# Side-chain swaps in a minibinder against a bacterial ACT domain-containing protein

How can a small helical protein grip a surface where oily side chains sit among acids? This site on a bacterial ACT domain-containing protein offers leucines, a proline and a tyrosine, interspersed with aspartates and glutamates. A binder has to cover the nonpolar patches while leaving the charged groups access to water or a polar partner.

Target sequence: MTQFLLSFDTDYRASVLELLRATKGVRLVSAPAADGTVRIEIKAPNLDDETTLLRSVEEIPGVLDVRVQRH

Starting binder, 78 residues long: MPVEDMTPEELERERERLERDWRAGKRAFDGFRRLKRELGGVDPEVERAFKQGLQAFVAPRAHRYAEVLAQREALAAQ

Co-folded model of the target and the binder:
């Protein structure tokens, strides 16, 4: 499982979170911060599916950026 | 139409339509950000009106999408 830091426009908080929670293979691993960030995990069977899922998250209206979270 | 009354085929078509719609919403979101940057800012009232309109477009579609996906999962579990 790969973790990402997702940044979103706080005015779009509700719709961003609802779409994230509805997206199969995406799990919120932290509470969304007041500054408009949230950590997510992407669970996919292979790298191609992970990339596809990451792109679908990046296409959510209100999402500003999605970066891999280094551990 | 309530998702409970939809066939799997109808649910898949609705899912596709909703995804097409919010991808258009994403383009509008990104386009407005770009416009703001190019102009060095916009009138706060204009920005508020844009955000309100775009949220009114996106929010019900996000909710509907979640309902469609939940119903598809429920039918798959039968």
């Amino acid at each position: 499982m790969t973790q990402f830091l997702l940044s979103f426009d706080t005015d779009y908080r509700a719709s961003v979170l609802e779409l994230l929670r509805a997206t199969k293979g995406v799990r919120l691993v932290s509470a969304p911060a007041a500054d408009g960030t949230v950590r997510i995990e992407i669970k996919a069977p292979n790298l191609d599916d992970e990339t596809t899922l990451l792109r679908s998250v990046e296409e959510i209206p209100g999402v500003l950026d999605v970066r891999v979270q280094r551990h | 139409m309530p998702v409970e009354d939809m066939t799997p085929e109808e649910l898949e078509r609705e899912r596709e339509r909703l995804e097409r719609d919010w991808r258009a919403g994403k383009r509008a979101f990104d386009g407005f950000r770009r416009l703001k940057r190019e102009l060095g800012g916009v009138d706060p009232e204009v920005e508020r009106a844009f955000k309100q309109g775009l949220q009114a477009f996106v929010a019900p579609r996000a909710h509907r999408y979640a309902e469609v996906l939940a119903q598809r999962e429920a039918l798959a579990a039968q």

Every structure and every effect on binding described here is computed, and none is measured. Each candidate is compared with the parent sequence, the best design up to that point, and all swaps are in the binder.

## Q52E

What does Q52E do to the binder's second helix, where Gln52 has no lasting contact with the target?

The swap is predicted to be neutral, and the parent sequence stays. Glu52 also keeps clear of the target, which probably explains why the added charge matters little.

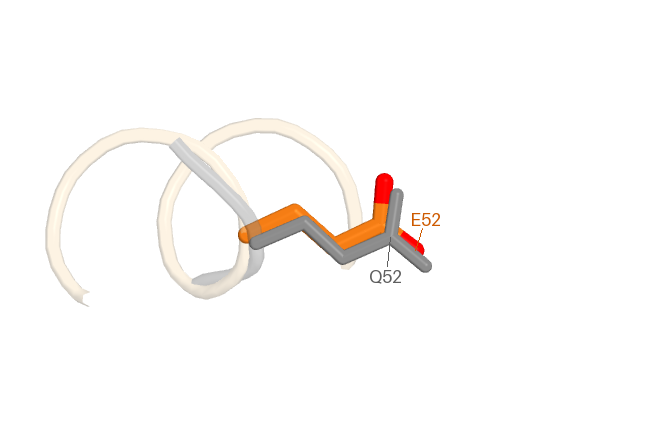
Q52E with no target residue near enough to draw, in the close-up colours of gray for the old side chain, orange for the new and blue for target residues. The close-ups each come from a single predicted structure, whose polar contacts are dashed; the text follows the consensus of the predictions, so the two can differ.

## P2E/G25A/F29Y/H63R

How does the binder fare with P2E/G25A/F29Y/H63R? Its Pro2 is off the interface, and Gly25 only grazes the target's Pro61. Phe29 lies against the target's Asp9, Tyr12, Gly62 and Leu64, while His63 hydrogen-bonds to the target's Glu18.

The calculation finds little difference, so nothing is carried forward. Glu2 stays away and Ala25 still only grazes. Tyr29 adds a hydrogen bond to the target's Asp9, but Arg63 rests against Glu18 without one. The binder's Lys51 gains a backbone hydrogen bond with the target's Tyr12, while the binder's Leu54 loses touch with that residue. Gains and losses may cancel.

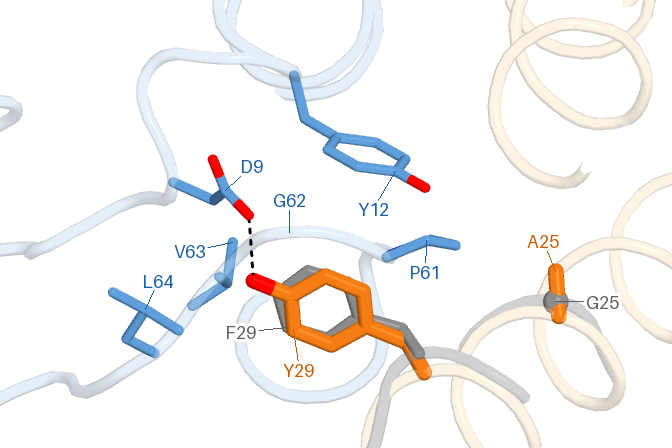
F29Y and G25A with the target's Asp9, Tyr12, Pro61, Gly62, Val63 and Leu64.

## E12R/G25A/A66V/L69I

What comes of E12R/G25A/A66V/L69I? The binder's Glu12 is away from the target, and Gly25 skims the target's Pro61. Ala66 brushes the target's Glu18 and Ala22, and Leu69 rests on that same alanine.

This candidate comes out ahead in the prediction and becomes the parent sequence. Ala25 now sits against the target's Pro61 and Val66 against its Glu18, while Ile69 loosens from Ala22 and Arg12 makes no contact. Filling small gaps may help, as may alanine's greater helix propensity than glycine's. No swap can take the credit alone, and G25A was also in the preceding neutral candidate.

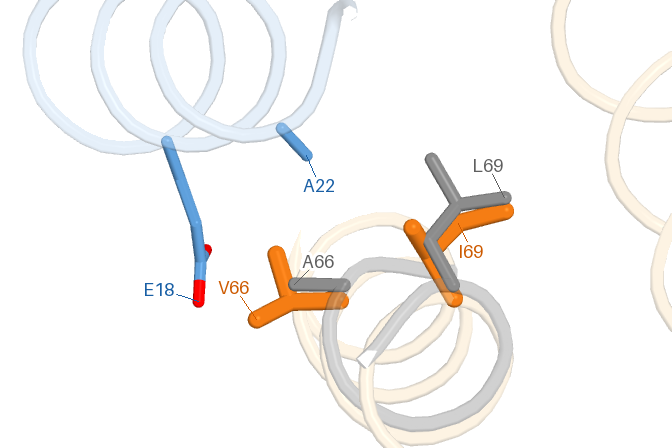
A66V and L69I with the target's Glu18 and Ala22.

## A25Y/A62Y

What happens when A25Y/A62Y replaces two alanines with aromatic residues? The binder's Ala25 touches the target's Pro61, and Ala62 meets the target's Ser15 and Leu19.

The pair is strongly disfavored by the calculation and is dropped. No reliable bound arrangement emerges, so new contacts cannot be described. Crowding is a plausible cause, since both alanines already reach the target, but either tyrosine could be responsible.

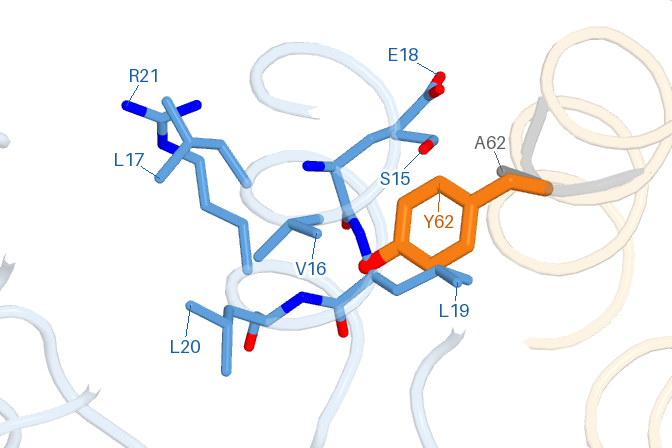
A62Y laid onto the earlier design's pose, beside target residues Ser15 through Arg21.

## R23A/K26H/F50N/A62L

Where does R23A/K26H/F50N/A62L leave the design? The binder's Arg23 leans on the target's Glu59. Lys26 hydrogen-bonds to the backbone of the target's Glu58 and Val63 and lies along Glu59 and Pro61. Phe50 grazes the target's Tyr12, and Ala62 meets its Ser15 and Leu19.

It falls far behind in the prediction, leaving the parent sequence in place. Ala23 and Asn50 make no lasting target contact. His26 keeps the bond to the target's Glu58 and touches Ile60, but loses the bond to Val63. Leu62 extends to the target's Glu18. The lost bond, less positive charge near the acids and extra bulk at position 62 could all contribute.

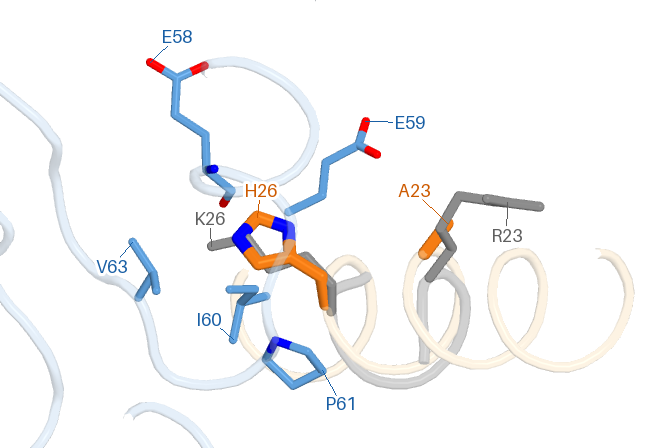
K26H and R23A with the target's Glu58, Glu59, Ile60, Pro61 and Val63.

## H63N/Y65L

How does H63N/Y65L play out? In the current parent sequence, His63 only brushes the target's Glu18, while Tyr65 covers the target's Leu19 and Ala22.

These swaps are predicted to be very harmful and are not kept. Asn63 remains marginal at the target's Glu18, Leu65 scarcely reaches Leu19, and the binder's Lys51 no longer nestles against the target's Asp11. The interface looks looser, though these changes do not clearly account for so large a drop.

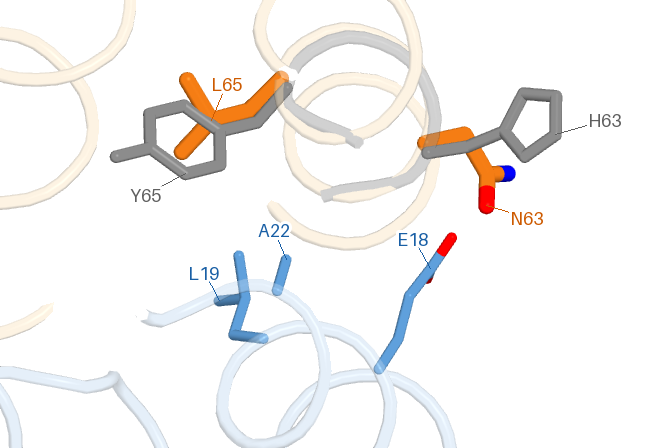
Y65L and H63N with the target's Glu18, Leu19 and Ala22.

## P8E

What is the effect of P8E, at a first-helix proline that does not engage the target?

It is predicted to be harmless but brings no gain, so Pro8 remains. Glu8 is also off the interface, and both residues generally suit the start of a helix.

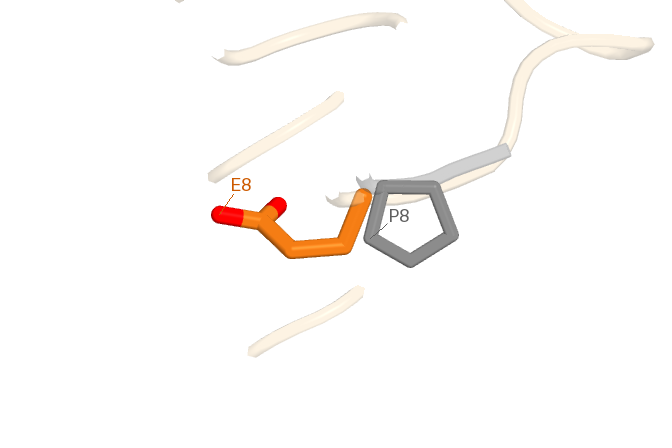
P8E, with no target residue close enough to be drawn.

## V58I/H63S

What follows from V58I/H63S? The binder's Val58 rests on the target's Pro61, and His63 is in glancing contact with the target's Glu18.

The pair is favored by the calculation and joins the parent sequence. Ile58, one carbon larger, reaches the target's Tyr12 as well as Pro61, and Ser63 hydrogen-bonds to Glu18. Fuller nonpolar contact and a well-placed hydroxyl both plausibly help, though their shares cannot be separated.

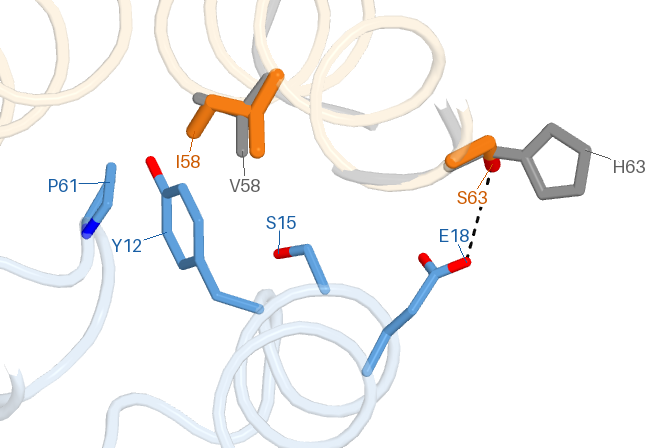
V58I and H63S with the target's Tyr12, Ser15, Glu18 and Pro61.

## R33Y

How does the design respond to R33Y, where the binder's Arg33 lies against the target's Leu64?

The prediction is essentially unchanged, and Arg33 stays. Tyr33 touches the same leucine, suggesting that a ring can stand in for the hydrocarbon part of arginine and that the charge is dispensable here.

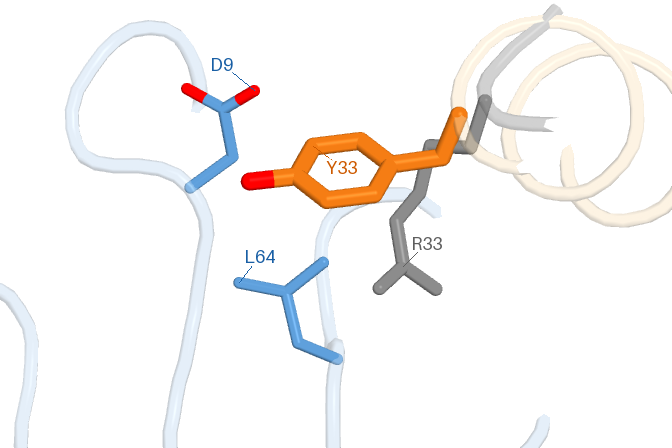
R33Y with the target's Asp9 and Leu64.

## M6E/F29Y

What does M6E/F29Y bring? The binder's Met6 lies in a loop away from the target, while Phe29 sits among the target's Asp9, Tyr12, Gly62 and Leu64.

This candidate comes out behind in the prediction and is set aside. Glu6 makes no contact. Tyr29 again hydrogen-bonds to the target's Asp9, and again the target's Tyr12 gains a backbone bond with the binder's Lys51 while losing the binder's Leu54. The same rearrangement was neutral earlier, so contacts alone do not explain the decline. An extra hydrogen bond evidently does not guarantee a better prediction.

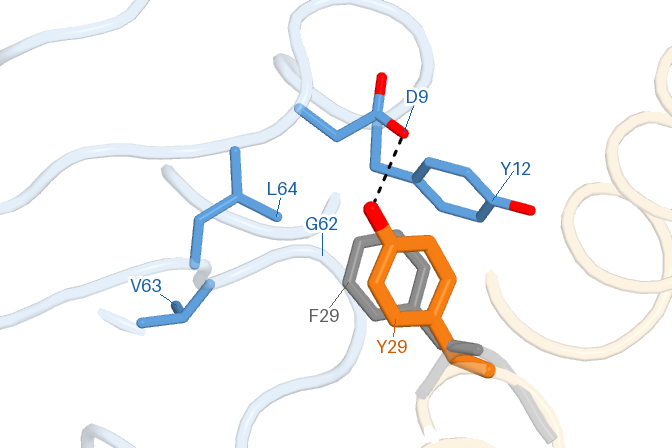
F29Y with the target's Asp9, Tyr12, Gly62, Val63 and Leu64.

## R33W/A62K

What is the result of R33W/A62K? The binder's Arg33 contacts the target's Leu64, and Ala62 now contacts just the target's Leu19.

The combination is predicted to be highly deleterious and is discarded. Trp33 keeps the leucine contact, while Lys62 spreads across the target's Ser15, Glu18 and Leu19 and forms a salt bridge with the glutamate. Since tyrosine was tolerated at position 33, suspicion falls more on the lysine, whose bulk may cost more than the salt bridge returns. Tryptophan is not cleared, however.

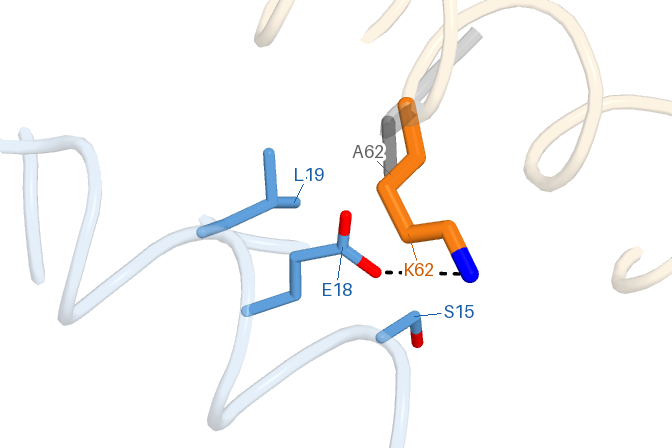
A62K with the target's Ser15, Glu18 and Leu19.

## Q55D/A62D

How do the aspartates of Q55D/A62D fare? The binder's Gln55 hydrogen-bonds to the backbone of the target's Asp11 and lies against Tyr12, while Ala62 touches the target's Leu19.

The calculation disfavors them heavily, and the parent sequence stands. The shorter Asp55 loses its hold on the target. Asp62 keeps the target's Leu19 and hydrogen-bonds to Ser15, but puts negative charge near Glu18. The binder's Tyr65 also slips off that leucine. Charge repulsion and the lost backbone bond are both likely costs, and position 62 may simply lack room for more than alanine.

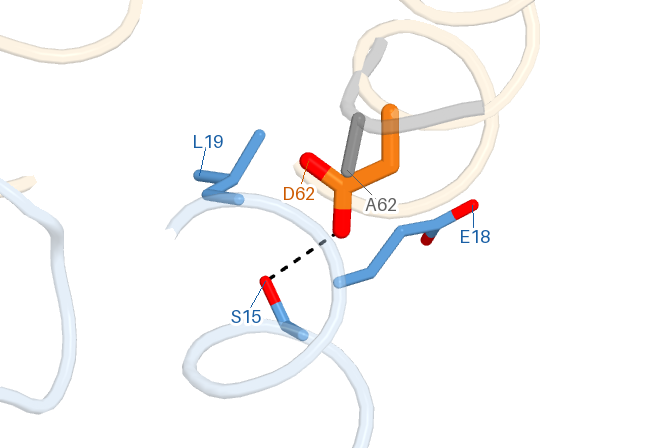
A62D with the target's Ser15, Glu18 and Leu19.

## W22L

What happens with W22L, given that the binder's Trp22 spans the target's Leu19 and Pro61?

The swap is predicted to be beneficial, and Leu22 enters the parent sequence. It touches the same target residues, so the contacts do not show why it does better. Perhaps the smaller, more flexible side chain fits this nonpolar patch with less strain.

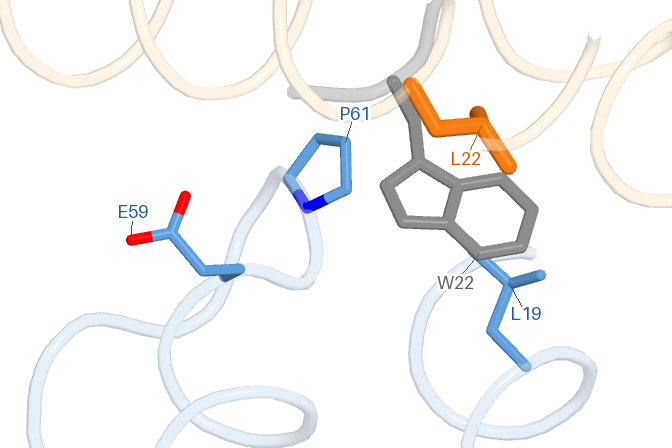
W22L with the target's Leu19, Glu59 and Pro61.

## K26I

What does K26I change? The binder's Lys26 hydrogen-bonds to the backbone of the target's Glu58 and Val63 and runs alongside Glu59 and Pro61.

On its own, this swap is predicted to be severely harmful, so Lys26 stays. Ile26 still touches the target's Glu59 and Pro61, but its side chain cannot donate hydrogen bonds, and both backbone links vanish. The binder's Leu22 also loses the target's Leu19. Lysine's amino group probably anchors the helix to backbone carbonyls, which fits the poor showing of the histidine candidate too.

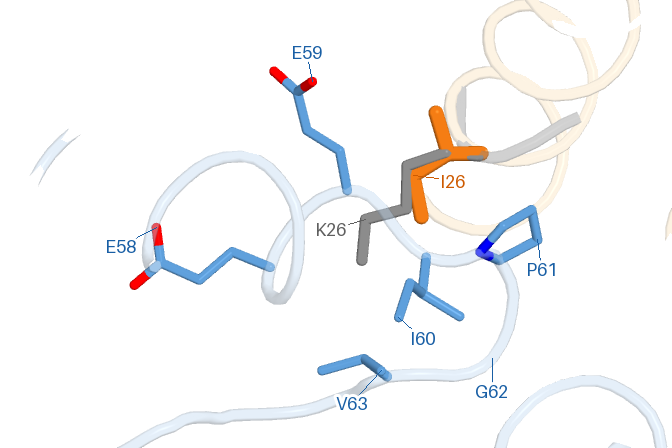
K26I with target residues Glu58 through Val63.

## F29M

How does F29M affect the region where the binder's Phe29 meets the target's Asp9, Tyr12, Gly62 and Leu64?

Methionine comes out behind in the prediction and is not adopted. Met29 keeps the target's Tyr12 and Gly62 and picks up Pro61, but gives up Asp9 and Leu64. The binder's Leu54 also parts from that tyrosine. A flat ring probably covers this patch better than a narrow, flexible chain.

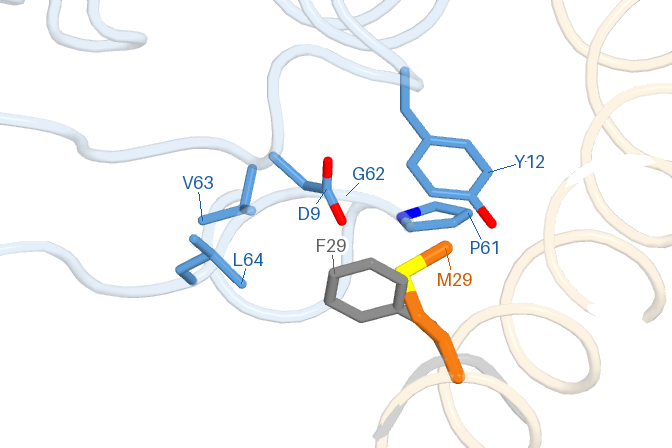
F29M with the target's Asp9, Tyr12, Pro61, Gly62, Val63 and Leu64.

## Y65N

What comes of Y65N, where the binder's Tyr65 now rests only on the target's Leu19?

The swap is predicted to be neutral, and Tyr65 is retained. Asn65 still touches the leucine, so the ring seems unnecessary in this parent sequence. That cautions against blaming the earlier H63N/Y65L result on the loss of tyrosine alone.

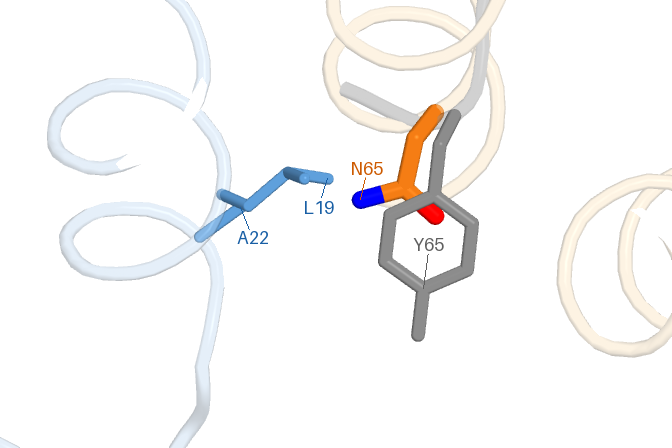
Y65N with the target's Leu19 and Ala22.

## The resulting design

The best design carries E12R/W22L/G25A/V58I/H63S/A66V/L69I. It comes out far ahead of the starting binder in the prediction, with a confidently modelled interface.

Final sequence: MPVEDMTPEELRRERERLERDLRAAKRAFDGFRRLKRELGGVDPEVERAFKQGLQAFIAPRASRYVEVIAQREALAAQ

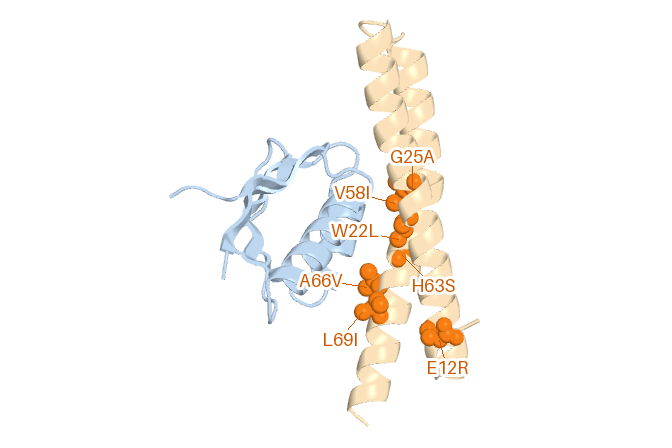
The whole final complex, with the target pale blue, the binder pale orange and side chains that differ from the start as orange spheres.

## What does this target want from a binder?

The predictions favor compact nonpolar side chains around the target's Pro61, supplied by the binder's Leu22, Ala25 and Ile58. Leu22 also reaches the target's Leu19, and is the only gain traced to a single swap. Phenylalanine is favored at binder position 29, spanning the target's Tyr12 to Leu64, with Leu54 and Ile58 also against that tyrosine.

Among polar contacts, the clearest predicted need is the binder's Lys26, bonded to the backbone of the target's Glu58 and Val63. The best model also pairs the binder's Lys51 with the target's Asp9 and Asp11, and Gln55 with the Asp11 backbone, though neither was varied alone. The target's Glu18 takes a hydrogen bond from the binder's Ser63, with Val66 alongside.

The predictions argue against removing Lys26, replacing the ring at position 29 or enlarging Ala62. Every candidate with a larger residue at position 62 falls far behind, whether aromatic, aliphatic, basic or acidic, although each carries other swaps. Binder positions 8, 33, 52 and 65 each tolerate the single swap tried there, with no predicted gain.